A tryptophan, with its broad aromatic ring, is the landmark of this site on an FCP1 homology domain-containing protein from Comamonadaceae. It sits on a helix, alongside loops rich in aspartate.

Target sequence: MRKILFLDVDGVLNSVKSCAALGGYPHELTSREGFDWIAIKLLQRLCDSSGVQIVMSSAWRAWNKPEDFAKAFDLPVIDSTPRLHTKRGEEIQAWLDANDDIEAYVILDDDSDMLDSQQERFIKTNAKEGLTWTDFSKVCALFGESPFSGAARDREWKAREDARKPIAILIGEGAQ

Starting minibinder, 70 residues: PPVLFRDAEGRSVLRPKTPAQLKVARRLMRENGVYLADGPEIVLTAEERDILIRAYRAAPGEESELRVLD

Co-folded model of the target and the binder:
Amino acid sequence: MRKILFLDVDGVLNSVKSCAALGGYPHELTSREGFDWIAIKLLQRLCDSSGVQIVMSSAWRAWNKPEDFAKAFDLPVIDSTPRLHTKRGEEIQAWLDANDDIEAYVILDDDSDMLDSQQERFIKTNAKEGLTWTDFSKVCALFGESPFSGAARDREWKAREDARKPIAILIGEGAQ
Amino acid sequence: PPVLFRDAEGRSVLRPKTPAQLKVARRLMRENGVYLADGPEIVLTAEERDILIRAYRAAPGEESELRVLD
């Protein structure tokens, strides 16, 4: 039985806030410093602790394969919804209908074109803010998970940084 | 900005340059009853082309930029 997060990018992993703070929106997955890494790390913690897997439901999937997202975000992205000429909710439902053993799902998106049957599973972000703590806590609750799970990865990262290098070198796990 | 042009066969084609531009185009068109496919180039009917141009013209701020090539 699988737990699936249907994940958007724009308005979730970036926002008007991150655009203003960071000098623009990212145009490609490799533009790492353009994304909201606090949001991404929260999702990493959820996935690591709970076994939640991610299916991309984003315009970005027209340019990127599931493995590209998985590599860029260090997230368990296993698939993308089909690209149909219809509502996002219909694309999500088509994926659900084609896949067995789904225990629970959550939709995380800033748009509102989900199906009526999906509304109790839909966490709508504010595109100005992106994924907030409140939104993340609701996602975790719908999966029956604690929002504080996954702290081990953060402790490992911090211990490595504290022990090894000046901050300027370390901000880059990839430069910042 | 996204580019609206005619291909060699005379078909109207929308080319968003980034995923964010595609998302804006999809939202504007959805607000006008049209669901665009997700793709790097999208073939439009004549009616969809007219709706797109009007939607961008009416859109506020930076989202209103559309480059139309004949």
């Amino acid at each position: 039985m699988r737990k699936i997060l249907f994940l958007d990018v724009d308005g979730v992993l970036n926002s008007v806030k991150s655009c203003a703070a960071l000098g623009g929106y990212p145009h490609e997955l490799t533009s790492r410093e353009g994304f909201d890494w606090i949001a991404i790390k929260l999702l990493q913690r959820l996935c690591d602790s709970s076994g939640v897997q991610i299916v991309m439901s984003s315009a970005w999937r027209a340019w990127n394969k599931p493995e590209d997202f998985a590599k860029a975000f260090d997230l368990p992205v296993i698939d993308s919804t089909p690209r149909l000429h219809t509502k996002r909710g219909e694309e999500i439902q088509a994926w659900l209908d084609a896949n067995d053993d789904i225990e629970a799902y959550v939709i995380l998106d800033d748009d509102s074109d989900m199906l009526d049957s999906q509304q109790e599973r839909f966490i709508k972000t504010n595109a100005k803010e992106g994924l907030t703590w409140t939104d993340f806590s609701k996602v975790c609750a719908l999966f029956g998970e604690s929002p504080f799970s996954g702290a081990a990865r953060d402790r490992e990262w911090k211990a490595r940084e504290d022990a090894r290098k000046p901050i300027a070198i370390l901000i880059g796990e990839g430069a910042q | 900005p996204p580019v609206l042009f005619r291909d060699a066969e005379g078909r109207s084609v929308l080319r968003p340059k980034t995923p964010a531009q595609l998302k804006v185009a999809r939202r504007l068109m959805r607000e006008n009853g049209v669901y665009l496919a997700d793709g790097p180039e999208i073939v439009l009917t004549a009616e969809e082309r007219d709706i797109l141009i009007r939607a961008y013209r009416a859109a506020p701020g930076e989202e209103s930029e559309l480059r139309v090539l004949d």

All structures and outcomes here are computer predictions of binding, and none has been measured.

The landmark is target Trp63, which binder residues Pro19, Leu22 and Pro40 initially touch. The binder's first helix points Lys23 and Arg30 at target aspartates, while its loop residue Asp38 pairs with target Arg61 and Arg88. Each mutant is built from and compared with the reference, the best design so far.

## Mutant 1

What does P16V+K23R do to the starting design?

Predicted affinity falls, so the reference stands. Binder Pro16 only grazes target Trp63, whereas Lys23 forms salt bridges with target Asp8 and Asp110. Arginine keeps the charge, but its broader tip may fit less well. The mutant has no reliable modelled placement to confirm this.

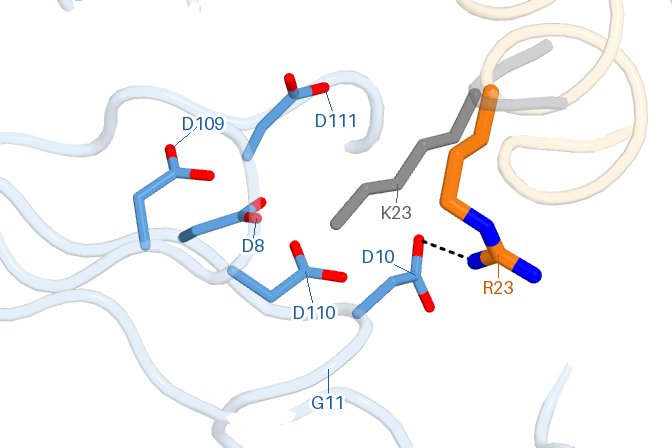
K23R near target Asp8, Asp10 and Asp110, with the old side chain gray, the new one orange and target residues blue. Throughout, dashed lines are the polar contacts of just the one model drawn; some don't hold up in repeat predictions, and the text doesn't count them.

## Mutant 2

How does R26V+D70L fare?

It ranks far worse, with no dependable pose. Binder Arg26, on the first helix, hydrogen-bonds to the backbone of target Thr86, while the binder's terminal Asp70 makes no lasting contact. Valine cannot form that side-chain bond and suits helices poorly, either of which might contribute.

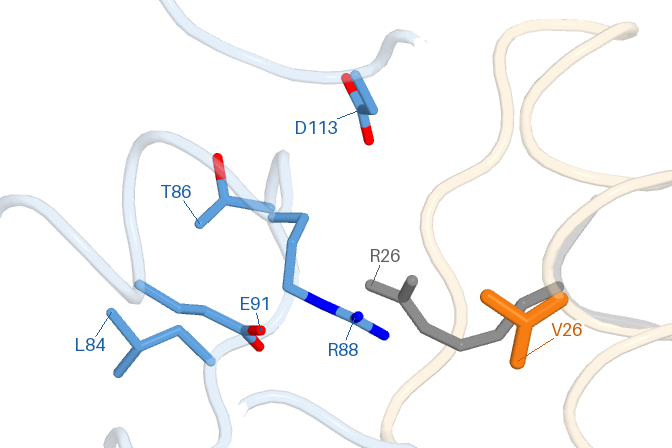
R26V beside target Thr86, Arg88 and Asp113.

## Mutant 3

What follows from S12T+A20Y?

The mutant is a better predicted binder and becomes the reference. Binder position 12, on a strand, has no stable target contact either way. On the helix, Ala20 just brushes target Asp10, but Tyr20 rests against both Asp10 and Tyr25 of the target. The ring's added surface is the likelier explanation, though neither swap is tested alone.

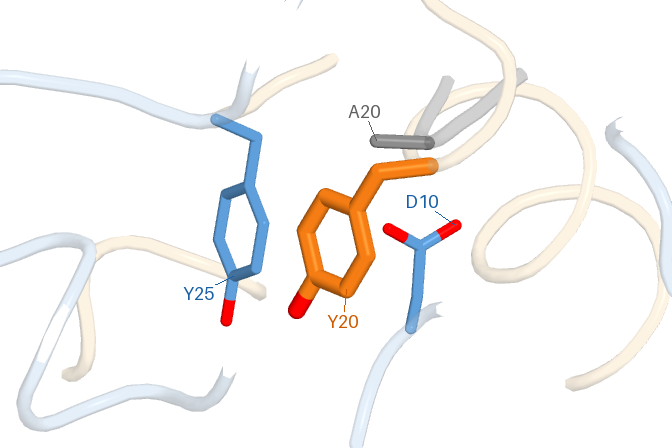
A20Y with target Asp10 and Tyr25.

## Mutant 4

Where do the loop swaps A37Q+P40R lead?

Predicted affinity rises sharply, and both are carried forward. Binder Ala37 touches target His85; Gln37 hydrogen-bonds to it and to the target's Arg83 backbone, and also meets Leu84. Binder Arg40 extends proline's contact with target Trp63 to neighboring Ala62. Longer side chains seem to cover more of the site, but the credit cannot be divided.

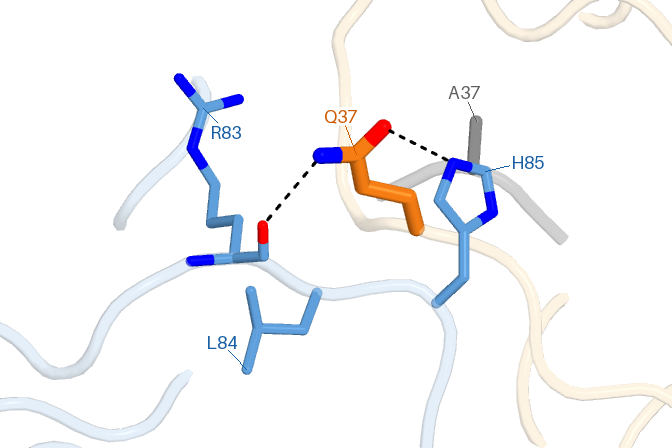
A37Q alongside target Arg83, Leu84 and His85.

## Mutant 5

How does T18S+Q37A compare with the reference?

It ranks worse and is dropped. Binder loop residue 18 lies against target His27 as either threonine or serine. Ala37 gives up glutamine's side-chain hydrogen bonds, though it has a backbone bond to target His85. The cost could come from either trimmed side chain.

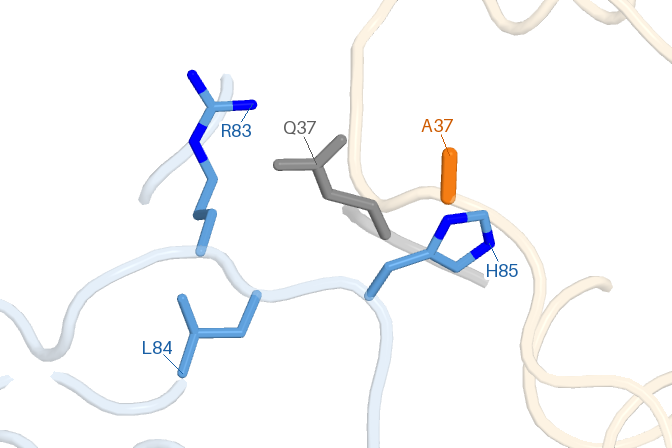
Q37A next to target Arg83, Leu84 and His85.

## Mutant 6

What is the effect of Y20E+Q37A?

The pair is computed to be strongly unfavorable, leaving the binder's placement uncertain. Besides shortening Gln37, it removes the binder ring that meets target Asp10 and Tyr25. Glutamate there would bring negative charge near that aspartate, so repulsion is plausible.

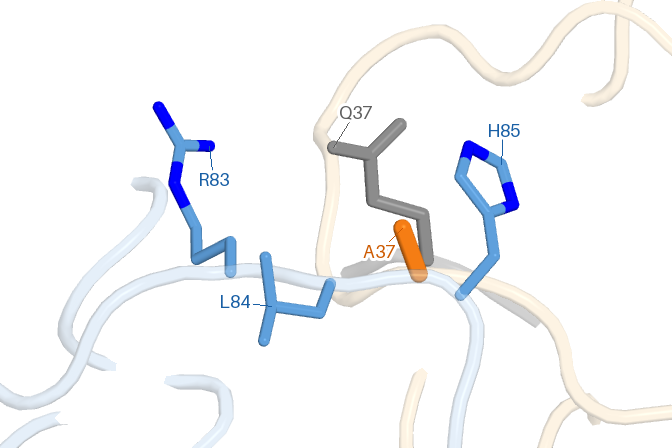
Q37A and the target stretch from Arg83 to His85.

## Mutant 7

What happens with K17Q+L22A+Q37A?

Predicted affinity rises, and all three swaps enter the reference. Binder loop residue 17 still only skims target Trp63. On the helix, Ala22 keeps leucine's contact with that tryptophan but loses target Ala59, which binder Asp38 now touches. Ala37 lies against target Leu84 and His85, with a backbone hydrogen bond to the latter.

A smaller residue 22 may let the binder's loop settle differently. Glutamine at 37 appears dispensable in this setting.

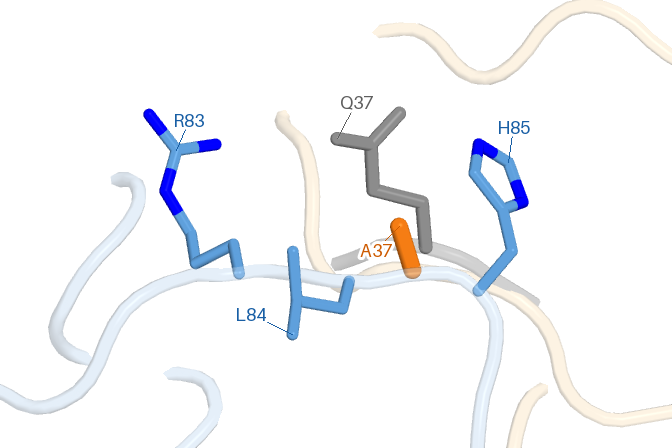
Q37A shown against target Arg83, Leu84 and His85.

## Mutant 8

How does the design respond to Q17M+A22K?

It becomes a much poorer predicted binder, with no trustworthy pose. Binder Gln17 lightly touches target Trp63, and Ala22 sits against it. A long, charged lysine may be hard to accommodate beside that ring, although methionine could share the blame.

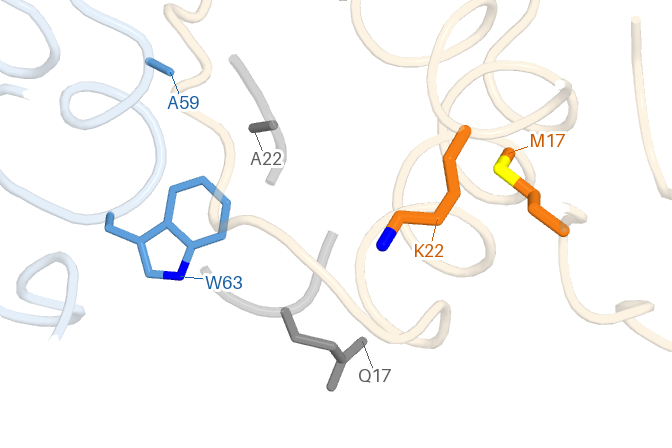
A22K+Q17M laid onto the reference pose, near target Ala59 and Trp63.

## Mutant 9

Where does Y20F+G39E+R40P rank?

It ranks worse than the reference. Binder Phe20 retains the contacts with target Asp10 and Tyr25, and Pro40 those with target Ala62 and Trp63. In the binder's loop, Glu39 gains a salt bridge to target Arg83, while Asp38 stops packing against that arginine. These modest changes do not clearly explain the decline.

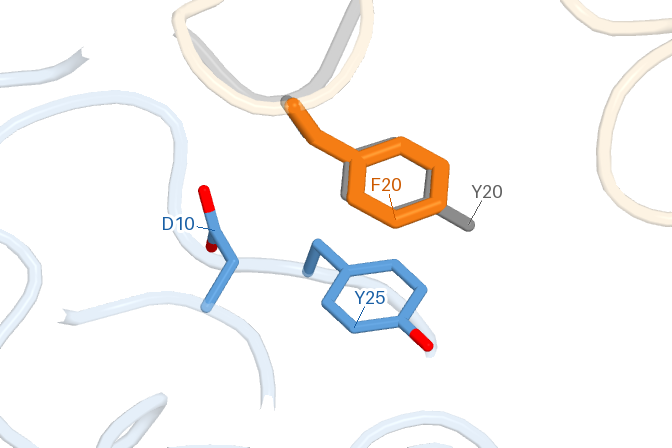
Y20F beside target Asp10 and Tyr25.

## Mutant 10

What comes of K23T+R26M+G39D?

Predicted affinity is about level, and the reference is kept. Binder Thr23 hydrogen-bonds to target Asp10 but lacks lysine's salt bridges. Met26 makes no steady contact, where arginine pairs with target Asp111 and Asp113. Binder Asp39 adds a salt bridge to target Arg83, which may offset these losses; alternatively, the lost pairs may matter less than they appear to.

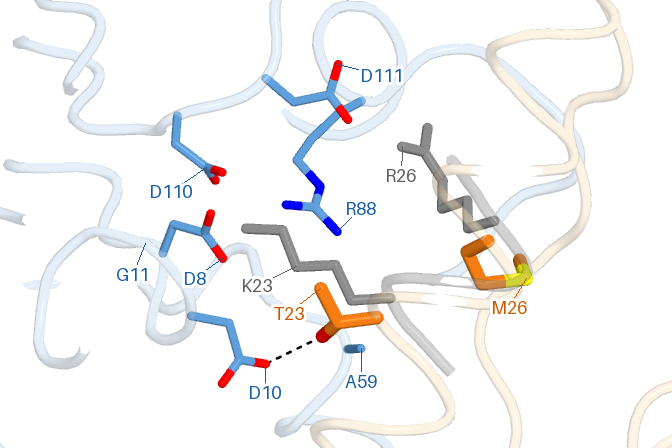
K23T+R26M among target Asp8, Asp10, Arg88, Asp110 and Asp111.

## Mutant 11

How does P16L+R40V turn out?

It ranks about the same and is not adopted. Binder loop residue Leu16 leans on target Trp63, which proline only grazes. Valine preserves arginine's contacts with target Ala62 and Trp63. This suggests that binder position 40 can do without a positive charge, though leucine could be masking a loss.

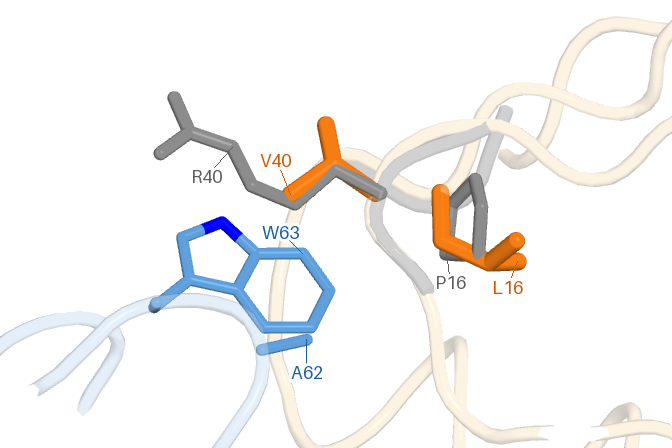
R40V+P16L around target Ala62 and Trp63.

## Mutant 12

What is the result of Q17L+P19A?

Predicted affinity falls steeply, and no convincing complex emerges. Binder Gln17 is peripheral, but Pro19, at the start of the helix, nestles against target Trp60 and Trp63. Proline's ring stacks well on aromatic faces and restrains the backbone, so its loss is the likelier cause.

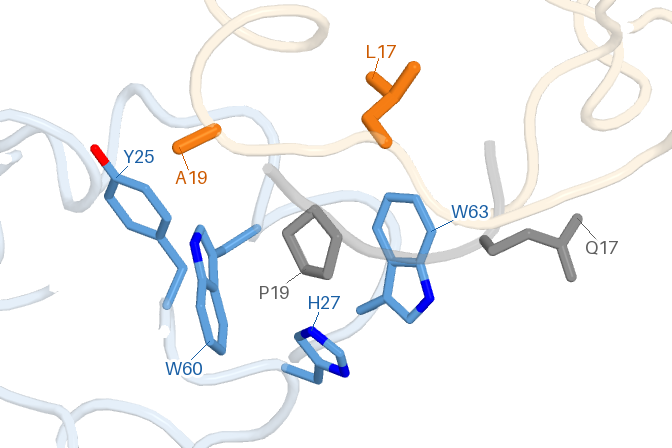
P19A+Q17L overlaid on the reference pose, with target Trp60 and Trp63.

## Mutant 13

What does Y20V+R30H bring?

These helix swaps are computed to be highly unfavorable, and the pose is unresolved. Binder Arg30 forms a salt bridge with target Asp111, which the shorter, mostly neutral histidine is unlikely to maintain. Valine also lacks the ring that reaches target Tyr25. Either loss could matter.

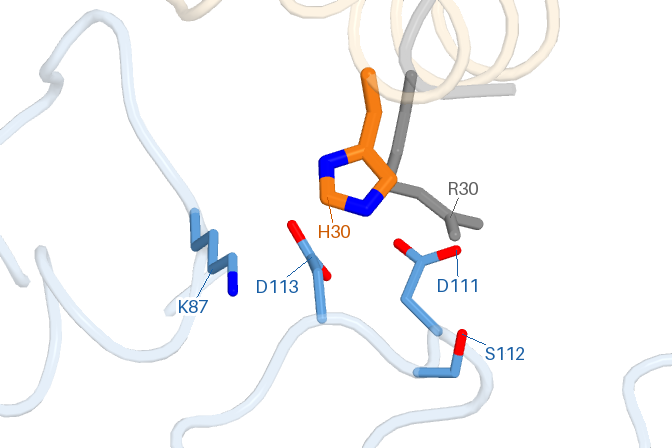
R30H placed on the reference pose, near target Lys87, Asp111 and Asp113.

## Mutant 14

How does P19L+A37R perform?

It ranks far worse. The binder shifts, with Leu19 leaving the target's tryptophans for its Asp10, Asn14, Ser15, Val16 and Tyr25. Binder Arg37 still touches target His85 but lacks alanine's backbone bond, and binder Thr18 and Tyr20 lose their packing. New salt bridges elsewhere apparently cannot make up for the displacement.

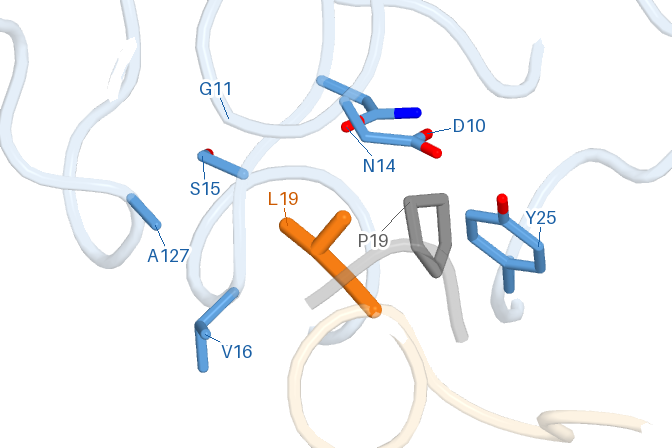
P19L with the old binder laid onto the new pose, near target Asp10, Asn14, Val16 and Tyr25.

## Mutant 15

What is predicted for P19A+K23M?

This is a far poorer predicted binder, and it cannot be placed with confidence. The binder loses both the proline that meets the target's tryptophans and the charge that pairs with target Asp8 and Asp110. Since mutant 10 tolerates losing Lys23, suspicion leans toward P19A, although the accompanying swaps differ.

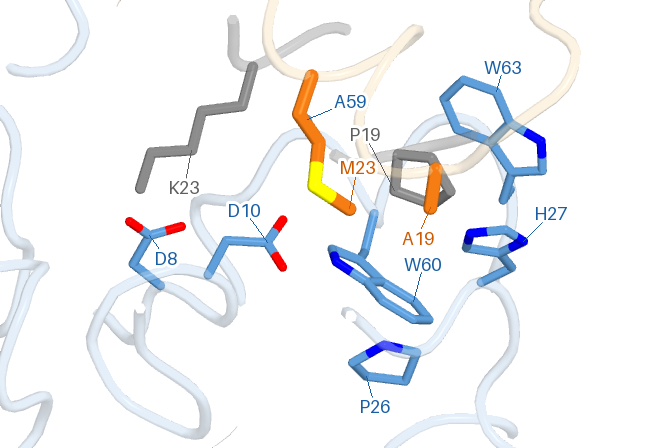
K23M+P19A superimposed on the reference pose, with target Asp8, Asp10, Trp60 and Trp63.

## Mutant 16

Where does P19T+Y20F+Y35D leave the design?

Predicted affinity falls a long way, with no well-defined pose. Beyond replacing binder Pro19 and removing the hydroxyl of Tyr20, the swaps take away a loop tyrosine that lies along target Thr86, Lys87 and Asp113. Aspartate offers less surface and might repel Asp113, but the proline swap alone could explain the result.

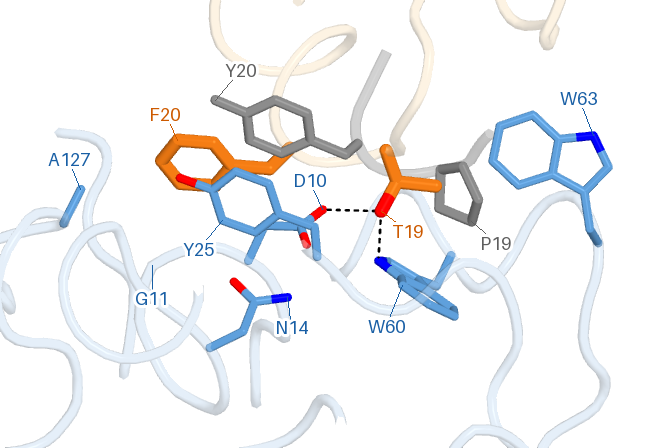
P19T+Y20F near target Asp10, Tyr25, Trp60 and Trp63.

## Mutant 17

How does Y20R+Y35H+R40P compare?

The combination is computed to be unfavorable, and the reference holds. Binder Arg20 hydrogen-bonds to target Tyr25 but loses target Asp10. His35 keeps target Thr86 and Lys87 without reaching Asp113, and Pro40 keeps target Trp63 without Ala62. Thinner packing at each position may add up.

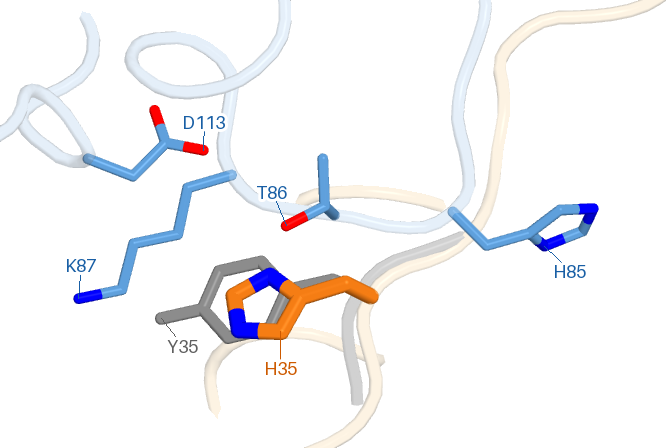
Y35H beside target Thr86, Lys87 and Asp113.

## What the target favors

Mutant 7 is the overall best and ranks far better than the starting design, from which it differs by S12T+K17Q+A20Y+L22A+P40R.

Final sequence: PPVLFRDAEGRTVLRPQTPYQAKVARRLMRENGVYLADGREIVLTAEERDILIRAYRAAPGEESELRVLD

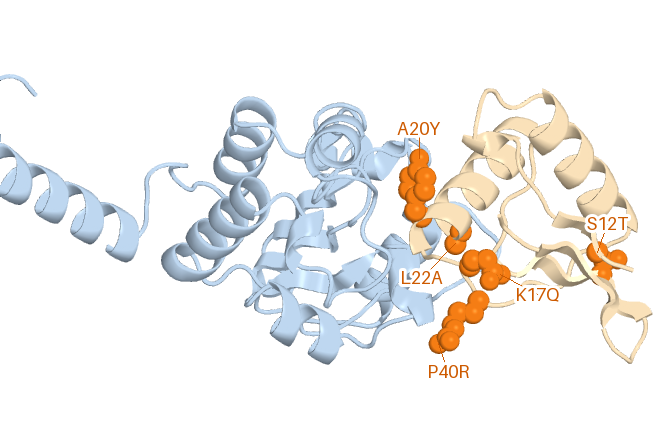
The final complex, with the target pale blue, the binder pale orange and side chains that differ from the start as orange spheres.

The predictions favor compact, nonpolar helix residues against the target's tryptophans: proline at binder position 19 and alanine at 22. Every mutant lacking Pro19 ranks far worse, although none changes it alone. Tyrosine is preferred at binder position 20, against target Asp10 and Tyr25, and at 35, along target Thr86 and Lys87. Binder position 40 suits arginine, or valine when accompanied by Leu16, while alanine suffices at 37.

Complementary charges complete the modelled interface. Binder Lys23, Arg26 and Arg30 face the target's aspartates, and binder Asp38, never swapped, pairs with target Arg61 and Arg88. The charges at 23 and 26 are replaceable in at least one combination, which includes Asp39.

With the caution that all swaps come in groups, the predictions argue against replacing binder Pro19 or Tyr20, placing lysine at 22 or valine at 26, restoring proline at 40, and putting acidic side chains at 20 or 35, beside the target's aspartates.